# Side-chain replacements in a nanobody against antibiotic biosynthesis monooxygenase

The target was antibiotic biosynthesis monooxygenase from Actinomycetes.

Target sequence: MYVCVNRIRVIGSTEEYERVYREGSDFMATLPGHVRHKLLRSQREPAVYFSVAEWTDAESYRRMCEVPKVREIFDQVSDIIELENHECLIAYQGE

Starting nanobody, numbered sequentially: QVQLVESGGGLVQPGRSLRLSCAASGYTISRGKAAWYRQAPGKQRELVASILRSGSTNYADSVKGRFTISRDNGKNTVYLQMNSLKPEDTAVYYCNVFISIYWGQGTQVTVSS

The predicted pose of the binder on its target:
């Protein structure tokens, strides 16, 4: 299981960011190796989000990043977000 | 297959200038934000400069007035002009595109007498 965690600070319209994320998420869900994802609104920091996306392996994640339509969708918001990307393996999973 | 190749680093004396280049293939740099980051030994990678799709630029406080980010869409290349270099600017410099997913291999800049 390969987990991508992003911290996203939106410096433009949060409504536009959420719309584009949903578009990108719906498309990514059709790709091989997608498991699940969530977009989380920070309750501590205004206009900050966390995304948590699970992929079966690092290769399926990297193939997704190379898909032109994925890039096309997220390029729509590149000017209004600052993103910190963390590619992770699960160290512990409870329950 | 996005590839980013940084060049232009080297060893220079304080007060001198360098120009870094980041040539992209497999991604059109005008489609989104591009940025330069740096990482000094024992420190976290930090943003140095960014250029937005709109063309607007942003700089770390430590480099404002000394560094300039630009891009040449015809050459699909992002530049970092670094003037008045200080020993504190010593780091590996990385360029990055597509919402921080694609990174170059880095180019070493060393500022020392």
């Amino acid at each position: 299981m390969y987990v991508c965690v992003n911290r996203i600070r939106v410096i433009g319209s949060t409504e536009e960011y959420e719309r584009v994320y949903r578009e990108g998420s719906d498309f990514m869900a059709t790709l091989p190796g997608h498991v699940r994802h969530k977009l989380l609104r920070s309750q501590r920091e205004p206009a900050v989000y966390f995304s948590v996306a699970e992929w079966t392996d690092a290769e399926s994640y990297r193939r997704m990043c190379e898909v032109p339509k994925v890039r096309e969708i997220f390029d729509q918001v590149s000017d209004i977000i600052e993103l910190e990307n963390h590619e992770c393996l699960i160290a512990y999973q409870g329950e | 297959q996005v590839q980013l190749v940084e060049s232009g680093g080297g060893l220079v004396q304080p007060g001198r200038s360098l120009r870094l280049s980041c040539a992209a293939s497999g991604y059109t740099i005008s489609r989104g934000k591009a940025a330069w980051y740096r990482q000094a030994p024992g420190k976290q990678r930090e943003l140095v400069a960014s250029i937005l799709r709109s063309g607007s630029t942003n700089y770390a406080d430590s480099v404002k007035g000394r560094f300039t980010i630009s891009r040449d869409n015809g050459k699909n290349t992002v530049y970092l002009q670094m003037n008045s270099l200080k020993p504190e600017d010593t780091a590996v410099y990385y360029c990055n595109v597509f919402i921080s997913i694609y990174w170059g291999q880095g180019t070493q800049v060393t500022v020392s007498s």

All structures and binding effects reported here were computed, and none was measured.

## 1. R31F, G32W, S54D and Y102I

By the model's reckoning, the mutant combining R31F and G32W (CDR1), S54D (CDR2) and Y102I (CDR3) was a weaker binder than the starting design. Neither sequence could be placed reliably on the target, so contacts offered no explanation. The starting design remained the incumbent.

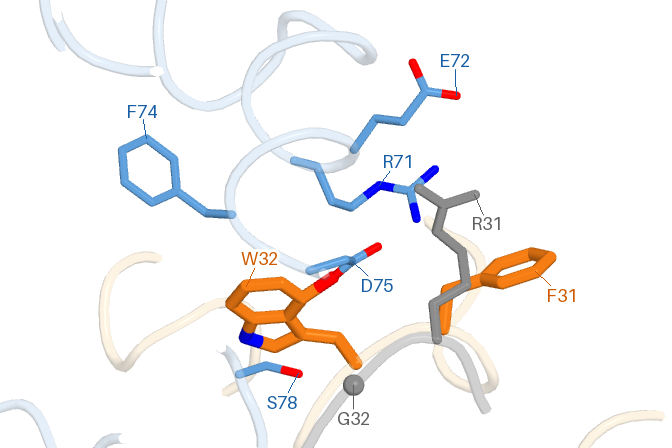
G32W and R31F, with old side chains in gray, new ones in orange, and target residues including Arg71, Phe74 and Asp75 in blue. Dashes in these pictures mark polar contacts in a single prediction; the discussion ignores those that don't recur across predictions.

## 2. I99Y

In silico, I99Y in CDR3 raised affinity for the target, and this mutant became the incumbent. A well-defined binding mode appeared where there had been none. Tyr99 lay against target Phe74, Ser78, Ile81 and Leu83 and hydrogen-bonded to the backbone of Phe74 and Ser78. Tyrosine probably suited this largely hydrophobic patch between helix and strand because it offers both a broad ring and a hydroxyl, which isoleucine lacks.

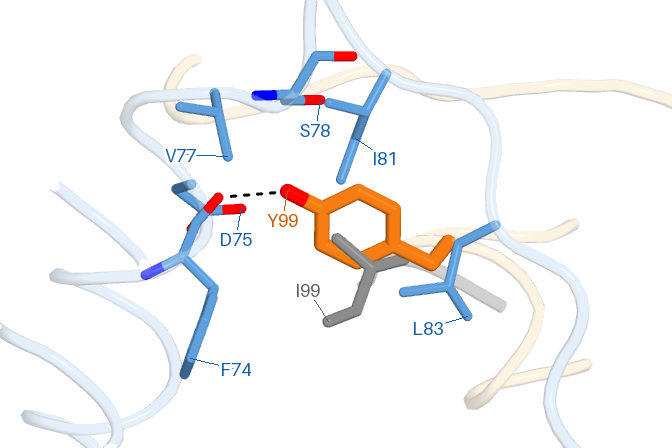
I99Y beside target Phe74, Ser78, Ile81 and Leu83.

## 3. Y27W, R31S, G32M and F98L

With Y27W, R31S and G32M installed in CDR1 and F98L in CDR3, the binder was predicted to be far inferior, and the mutant was discarded. In the incumbent, all four positions lay near target Asp75: Tyr27 hydrogen-bonded to it, Arg31 rested against it, Gly32 grazed it, and Phe98 covered it along with target Arg71 and Phe74. The mutant had no dependable binding mode, and the loss could not be assigned to one replacement.

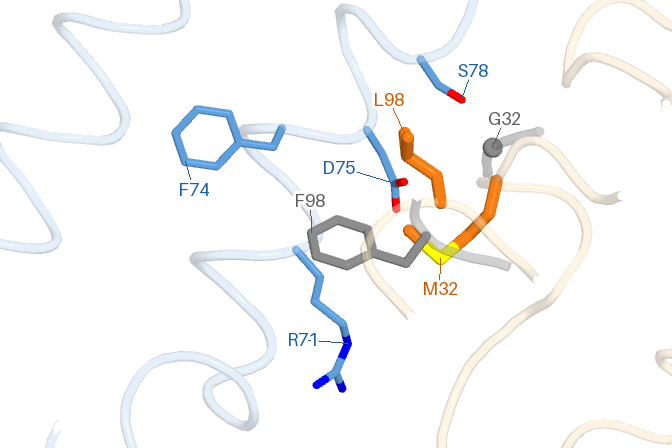
F98L and G32M laid onto the earlier pose, with target Arg71, Phe74 and Asp75.

## 4. R53N

R53N in CDR2 made the modelled binder stick less tightly, so arginine was retained. Arg53 had packed against target Gln76 and hydrogen-bonded to its backbone. Asn53 kept only the bond from its own backbone to target Asp79, and binder Leu52 lost its contact with that residue. Asparagine was probably too short to reach the end of the target helix, and it removed a positive charge from an acidic area.

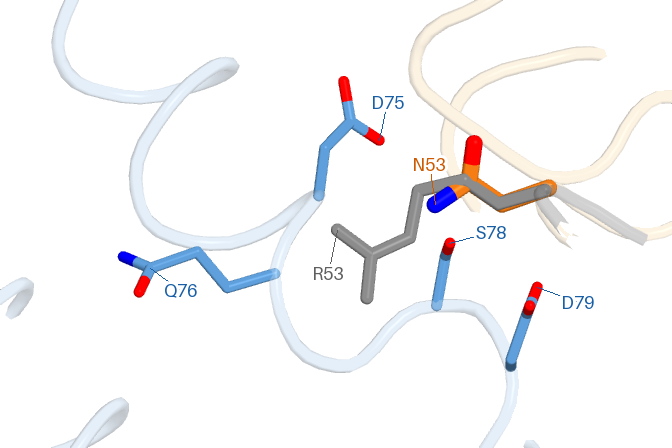
R53N near target Asp75, Gln76 and Asp79.

## 5. Y102N

Versus the incumbent, the CDR3 mutant Y102N was predicted to be much the weaker binder and was dropped. Tyr102 had rested on target Arg71 and hydrogen-bonded to the backbone of target Cys65. With Asn102, no reliable placement was found, suggesting that a small polar group could not substitute for the ring.

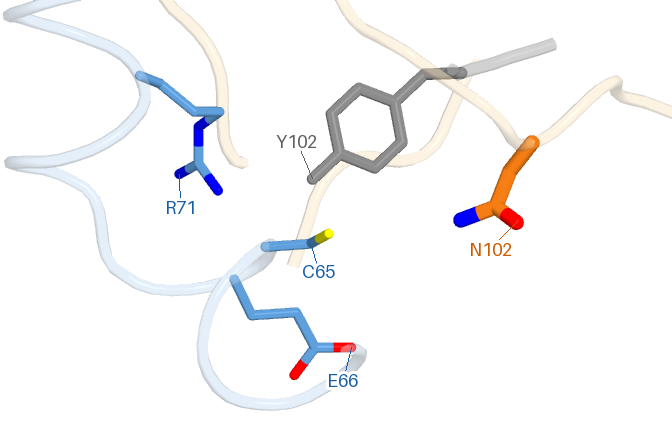
Y102N laid onto the earlier pose, with target Cys65, Glu66 and Arg71.

## 6. R31S

By the model's reckoning, R31S alone gave a stronger binder, which became the incumbent. Arg31 had only packed against target Asp75, whereas Ser31 also hydrogen-bonded to it. The backbones of binder Gln1 and Val2 gained bonds to target Glu66. A short hydroxyl side chain apparently met the carboxylate better than a long, flexible one, despite arginine's complementary charge.

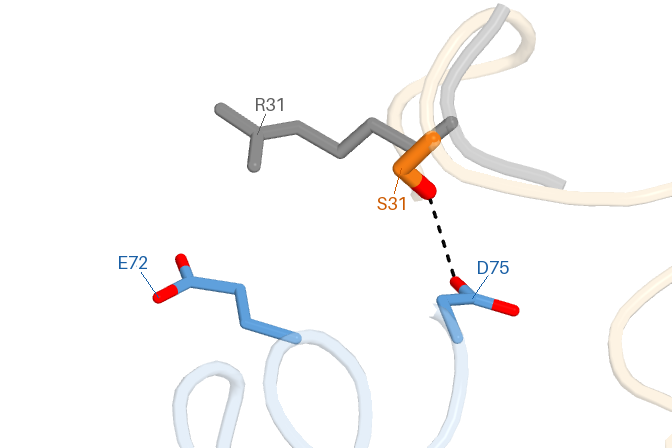
R31S beside target Glu72 and Asp75.

## 7. Y27L, R53H, F98Y and I101V

In silico, combining Y27L, R53H, F98Y and I101V across the three CDRs sharply lowered affinity, and the incumbent stood. Binder Tyr27 and Phe98 had contacted target Arg71 and Asp75, Arg53 had bonded to target Gln76 and Asp79, and Ile101 had touched target Asn85. The mutant could not be positioned with confidence. Leucine could not have preserved the Tyr27 hydrogen bond to Asp75, but no single cause was isolated.

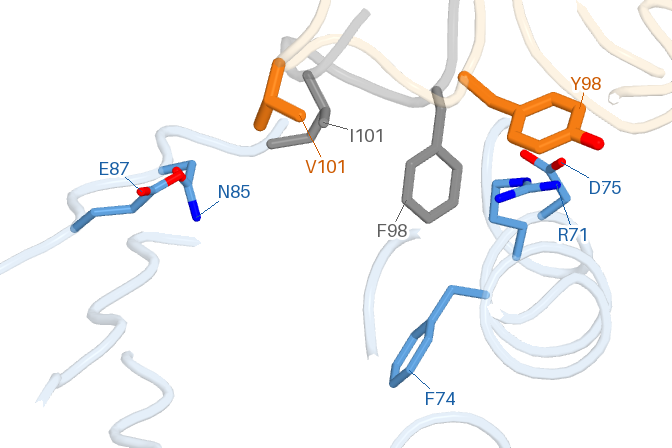
F98Y and I101V laid onto the earlier pose, with target Arg71, Phe74, Asp75 and Asn85.

## 8. Y102F

With Y102F installed, the binder was predicted to be superior, and the replacement was carried forward. Phe102 gave up the hydrogen bond to target Cys65 but extended its packing from Arg71 alone to Cys65, Glu66 and Arg71. Binder Ile101 moved from target Asn85 to Cys65, and Gln1 lost its bond to Glu66. Together with Y102N, this suggested that the ring mattered more than the hydroxyl.

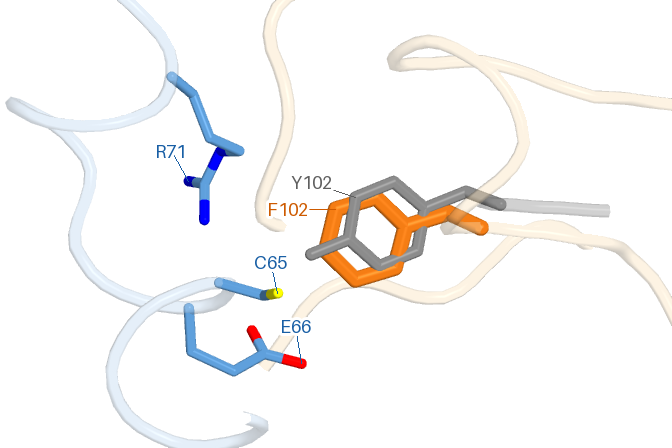
Y102F against target Cys65, Glu66 and Arg71.

## 9. G26A

G26A in CDR1 left the modelled binder sticking about as tightly as before and was not adopted here. Both residues hydrogen-bonded to target Arg71 through their backbone, and the added methyl group made no contact.

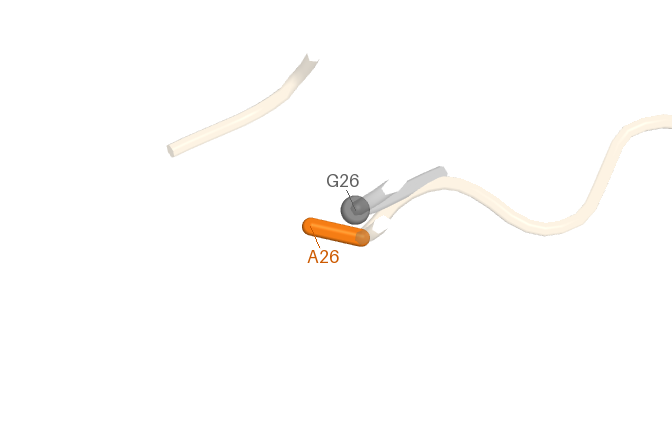
G26A, with no target residue close enough to be drawn.

## 10. S31V

Versus the incumbent, the S31V mutant was probably the weaker binder, so serine stayed. Valine could not reproduce the Ser31 hydrogen bond to target Asp75 and only brushed Asp75 and Ser78. Binder Lys33 also lost its backbone bond to Ser78. New contacts with Asp75 from binder Tyr27 and Arg53 apparently did not compensate for placing a nonpolar group beside the carboxylate.

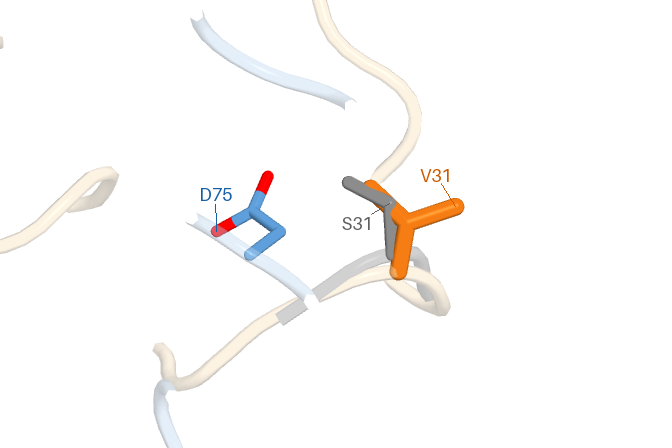
S31V beside target Asp75.

## 11. L52M

By the model's reckoning, the CDR2 mutant L52M was about as good a binder as the incumbent, which was retained. Methionine packed against target Asp79 as leucine had. The backbone bond from binder Lys33 to target Ser78 disappeared at no evident cost.

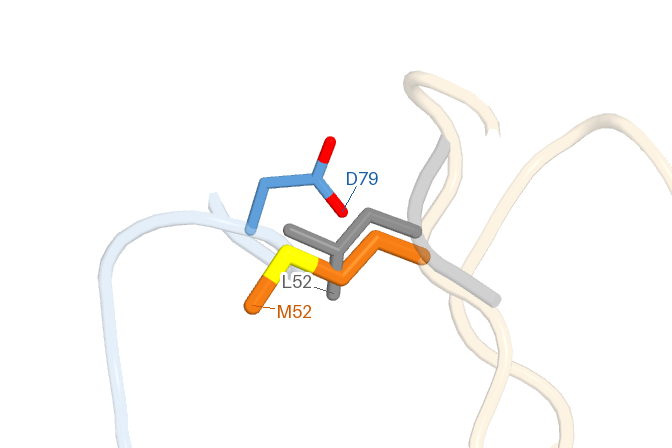
L52M beside target Asp79.

## 12. F102S

In silico, F102S greatly lowered affinity and was rejected. It removed the ring that had covered target Cys65, Glu66 and Arg71, and no clear binding mode remained. As with asparagine, a small polar side chain seemed unable to fill this site.

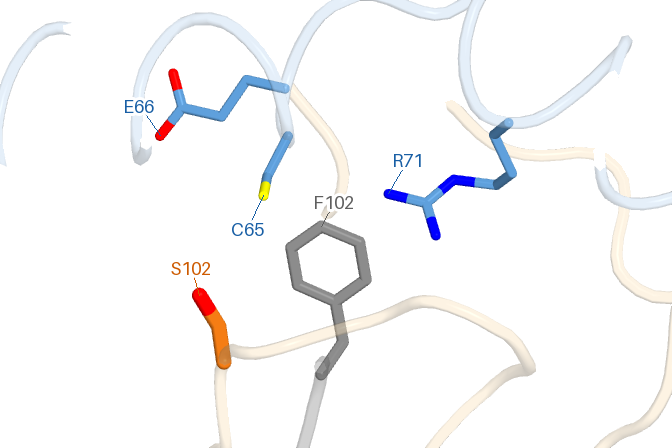
F102S laid onto the earlier pose, with target Cys65, Glu66 and Arg71.

## 13. G26A, A34S, L52M and F98Y

With G26A, A34S, L52M and F98Y installed, the binder was predicted to be superior, and all four entered the new incumbent. Ala26 kept the backbone bond to target Arg71, Met52 stayed on Asp79, and Tyr98 covered Arg71, Phe74 and Asp75 as phenylalanine had. CDR1 position 34 made no stable contact before or after, and binder Lys33 lost its bond to target Ser78.

These contacts did not explain the gain. G26A and L52M had each been neutral alone, which pointed to A34S, F98Y or a combined effect.

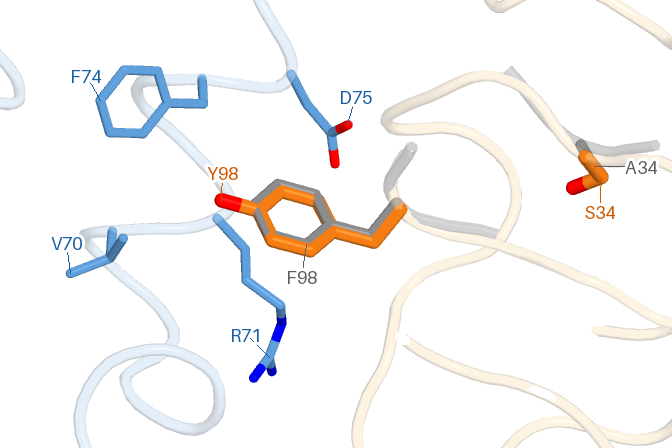
F98Y and A34S, with target Val70, Arg71, Phe74 and Asp75.

## 14. R53K

R53K left the modelled binder holding the target about as tightly as before, and arginine was kept. Lys53 lost the bond that Arg53 now made to the backbone of target Asp75 but preserved its own backbone bond to Asp79. Binder Lys33 and Ser54 gained bonds to target Ser78 and Asp79, respectively. Given the R53N result, length and positive charge may have mattered more than a particular hydrogen bond.

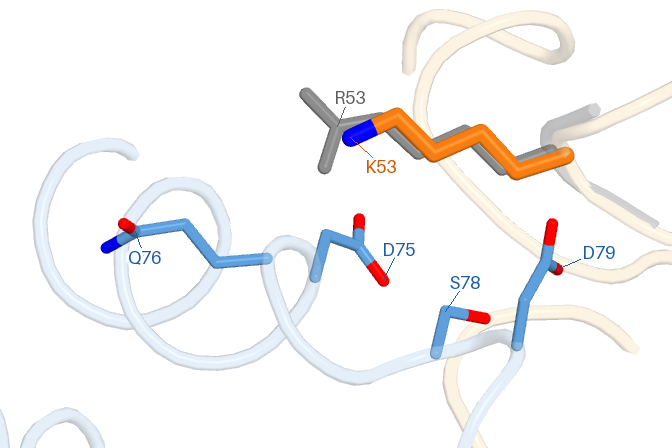
R53K near target Asp75, Gln76, Ser78 and Asp79.

## 15. M52H

Versus the incumbent, the M52H mutant was probably an equally good binder, and methionine remained. Histidine packed against target Asp79, as leucine and methionine had, suggesting that this contact with a target loop accepted varied chemistry.

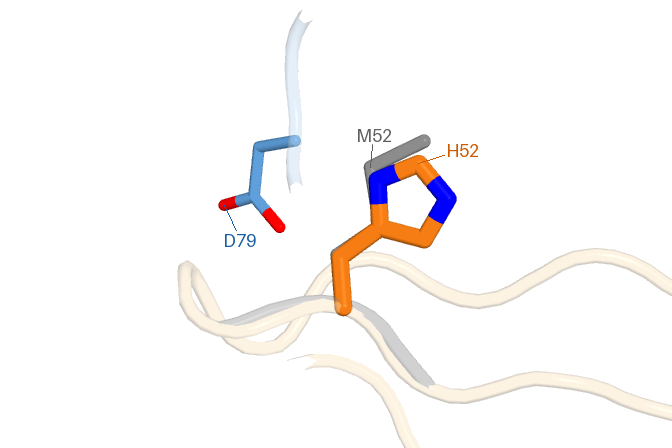
M52H beside target Asp79.

## 16. A26D

By the model's reckoning, the A26D mutant bound about as well as the incumbent and was not carried forward. The backbone bond to target Arg71 persisted, but the new carboxylate formed no salt bridge with it.

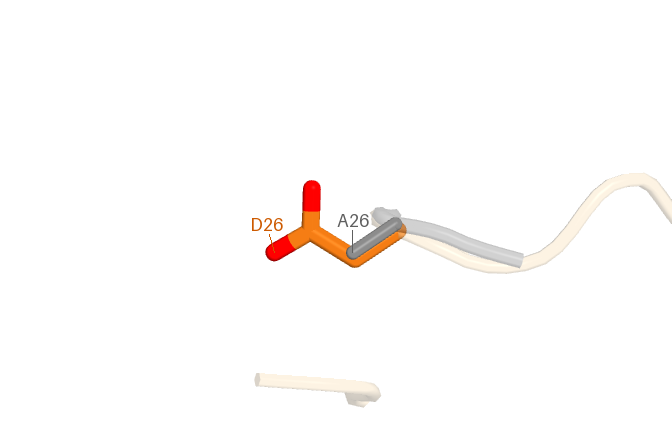
A26D, with no target residue within drawing range.

## 17. A26E

In silico, A26E did not appreciably alter affinity, and alanine stayed. Despite its longer reach, glutamate also engaged target Arg71 only through the backbone. The side chain at this position probably faced away from the target.

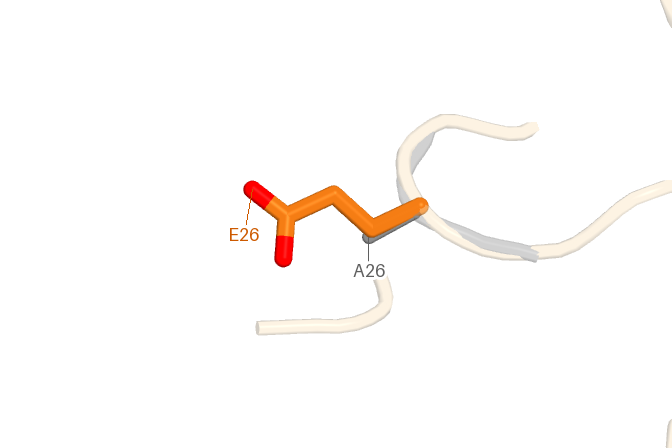
A26E, with no target residue near enough to be shown.

## 18. Y27F, S31H, Y99V and F102A

With Y27F, S31H, Y99V and F102A installed, the binder was predicted to be far inferior, and the incumbent was kept. The replacements removed both CDR1 hydroxyls that bonded to target Asp75, the Tyr99 ring on target Phe74, Ile81 and Leu83, and the Phe102 ring on target Cys65, Glu66 and Arg71. No credible placement survived. Earlier mutants suggested that several of these losses could have contributed, but their shares were not resolved.

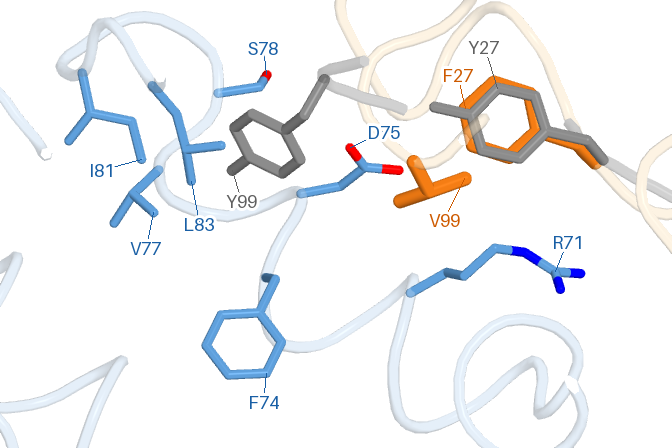
Y99V and Y27F laid onto the earlier pose, with target Arg71, Phe74, Asp75, Ile81 and Leu83.

## 19. Y98Q

Y98Q made the modelled binder stick far less tightly and was discarded. Tyr98 had spanned target Arg71, Phe74 and Asp75, whereas the glutamine mutant had no well-defined binding mode. Phenylalanine had made the same contacts as tyrosine, so this helical face probably required a flat aromatic surface.

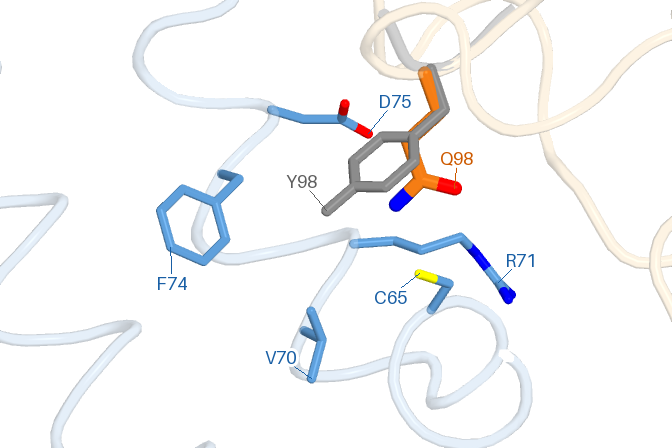
Y98Q near target Val70, Arg71, Phe74 and Asp75.

## Final design and target preferences

The best design was mutant 13, which carried G26A, R31S, A34S, L52M, F98Y, I99Y and Y102F. It had a confidently modelled interface and was predicted to bind far better than the starting nanobody.

Final sequence: QVQLVESGGGLVQPGRSLRLSCAASAYTISSGKSAWYRQAPGKQRELVASIMRSGSTNYADSVKGRFTISRDNGKNTVYLQMNSLKPEDTAVYYCNVYYSIFWGQGTQVTVSS

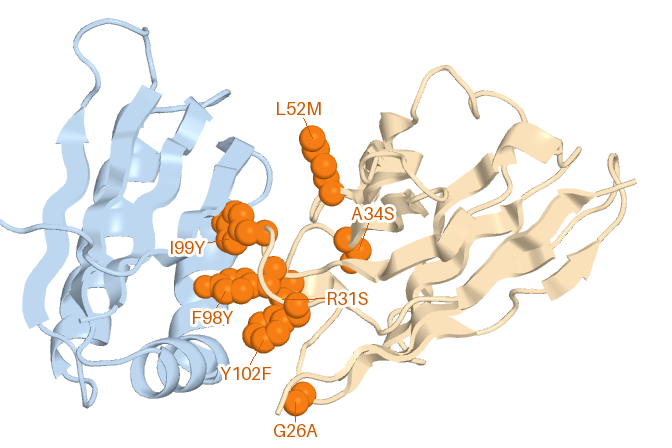
The final complex, with the target in pale blue, the binder in pale orange, and side chains that differ from the start as orange spheres.

The predictions favored three aromatic residues in CDR3: tyrosine or phenylalanine at 98 over target Arg71, Phe74 and Asp75; tyrosine at 99 against target Phe74, Ser78, Ile81 and Leu83; and phenylalanine at 102 against target Cys65, Glu66 and Arg71. In CDR1, they favored serine at 31 as a hydrogen-bond partner for target Asp75. Binder Tyr27 bonded to the same residue, although it was never replaced alone. In CDR2, they favored a long, basic side chain at 53, either arginine or lysine.

Binder positions 26 and 52 tolerated every single replacement tried, and an acidic residue at 26 brought no predicted benefit. The predictions argued against valine at 31, asparagine at 53 and, most strongly, exchanging the ring at 98 or 102 for a smaller polar side chain.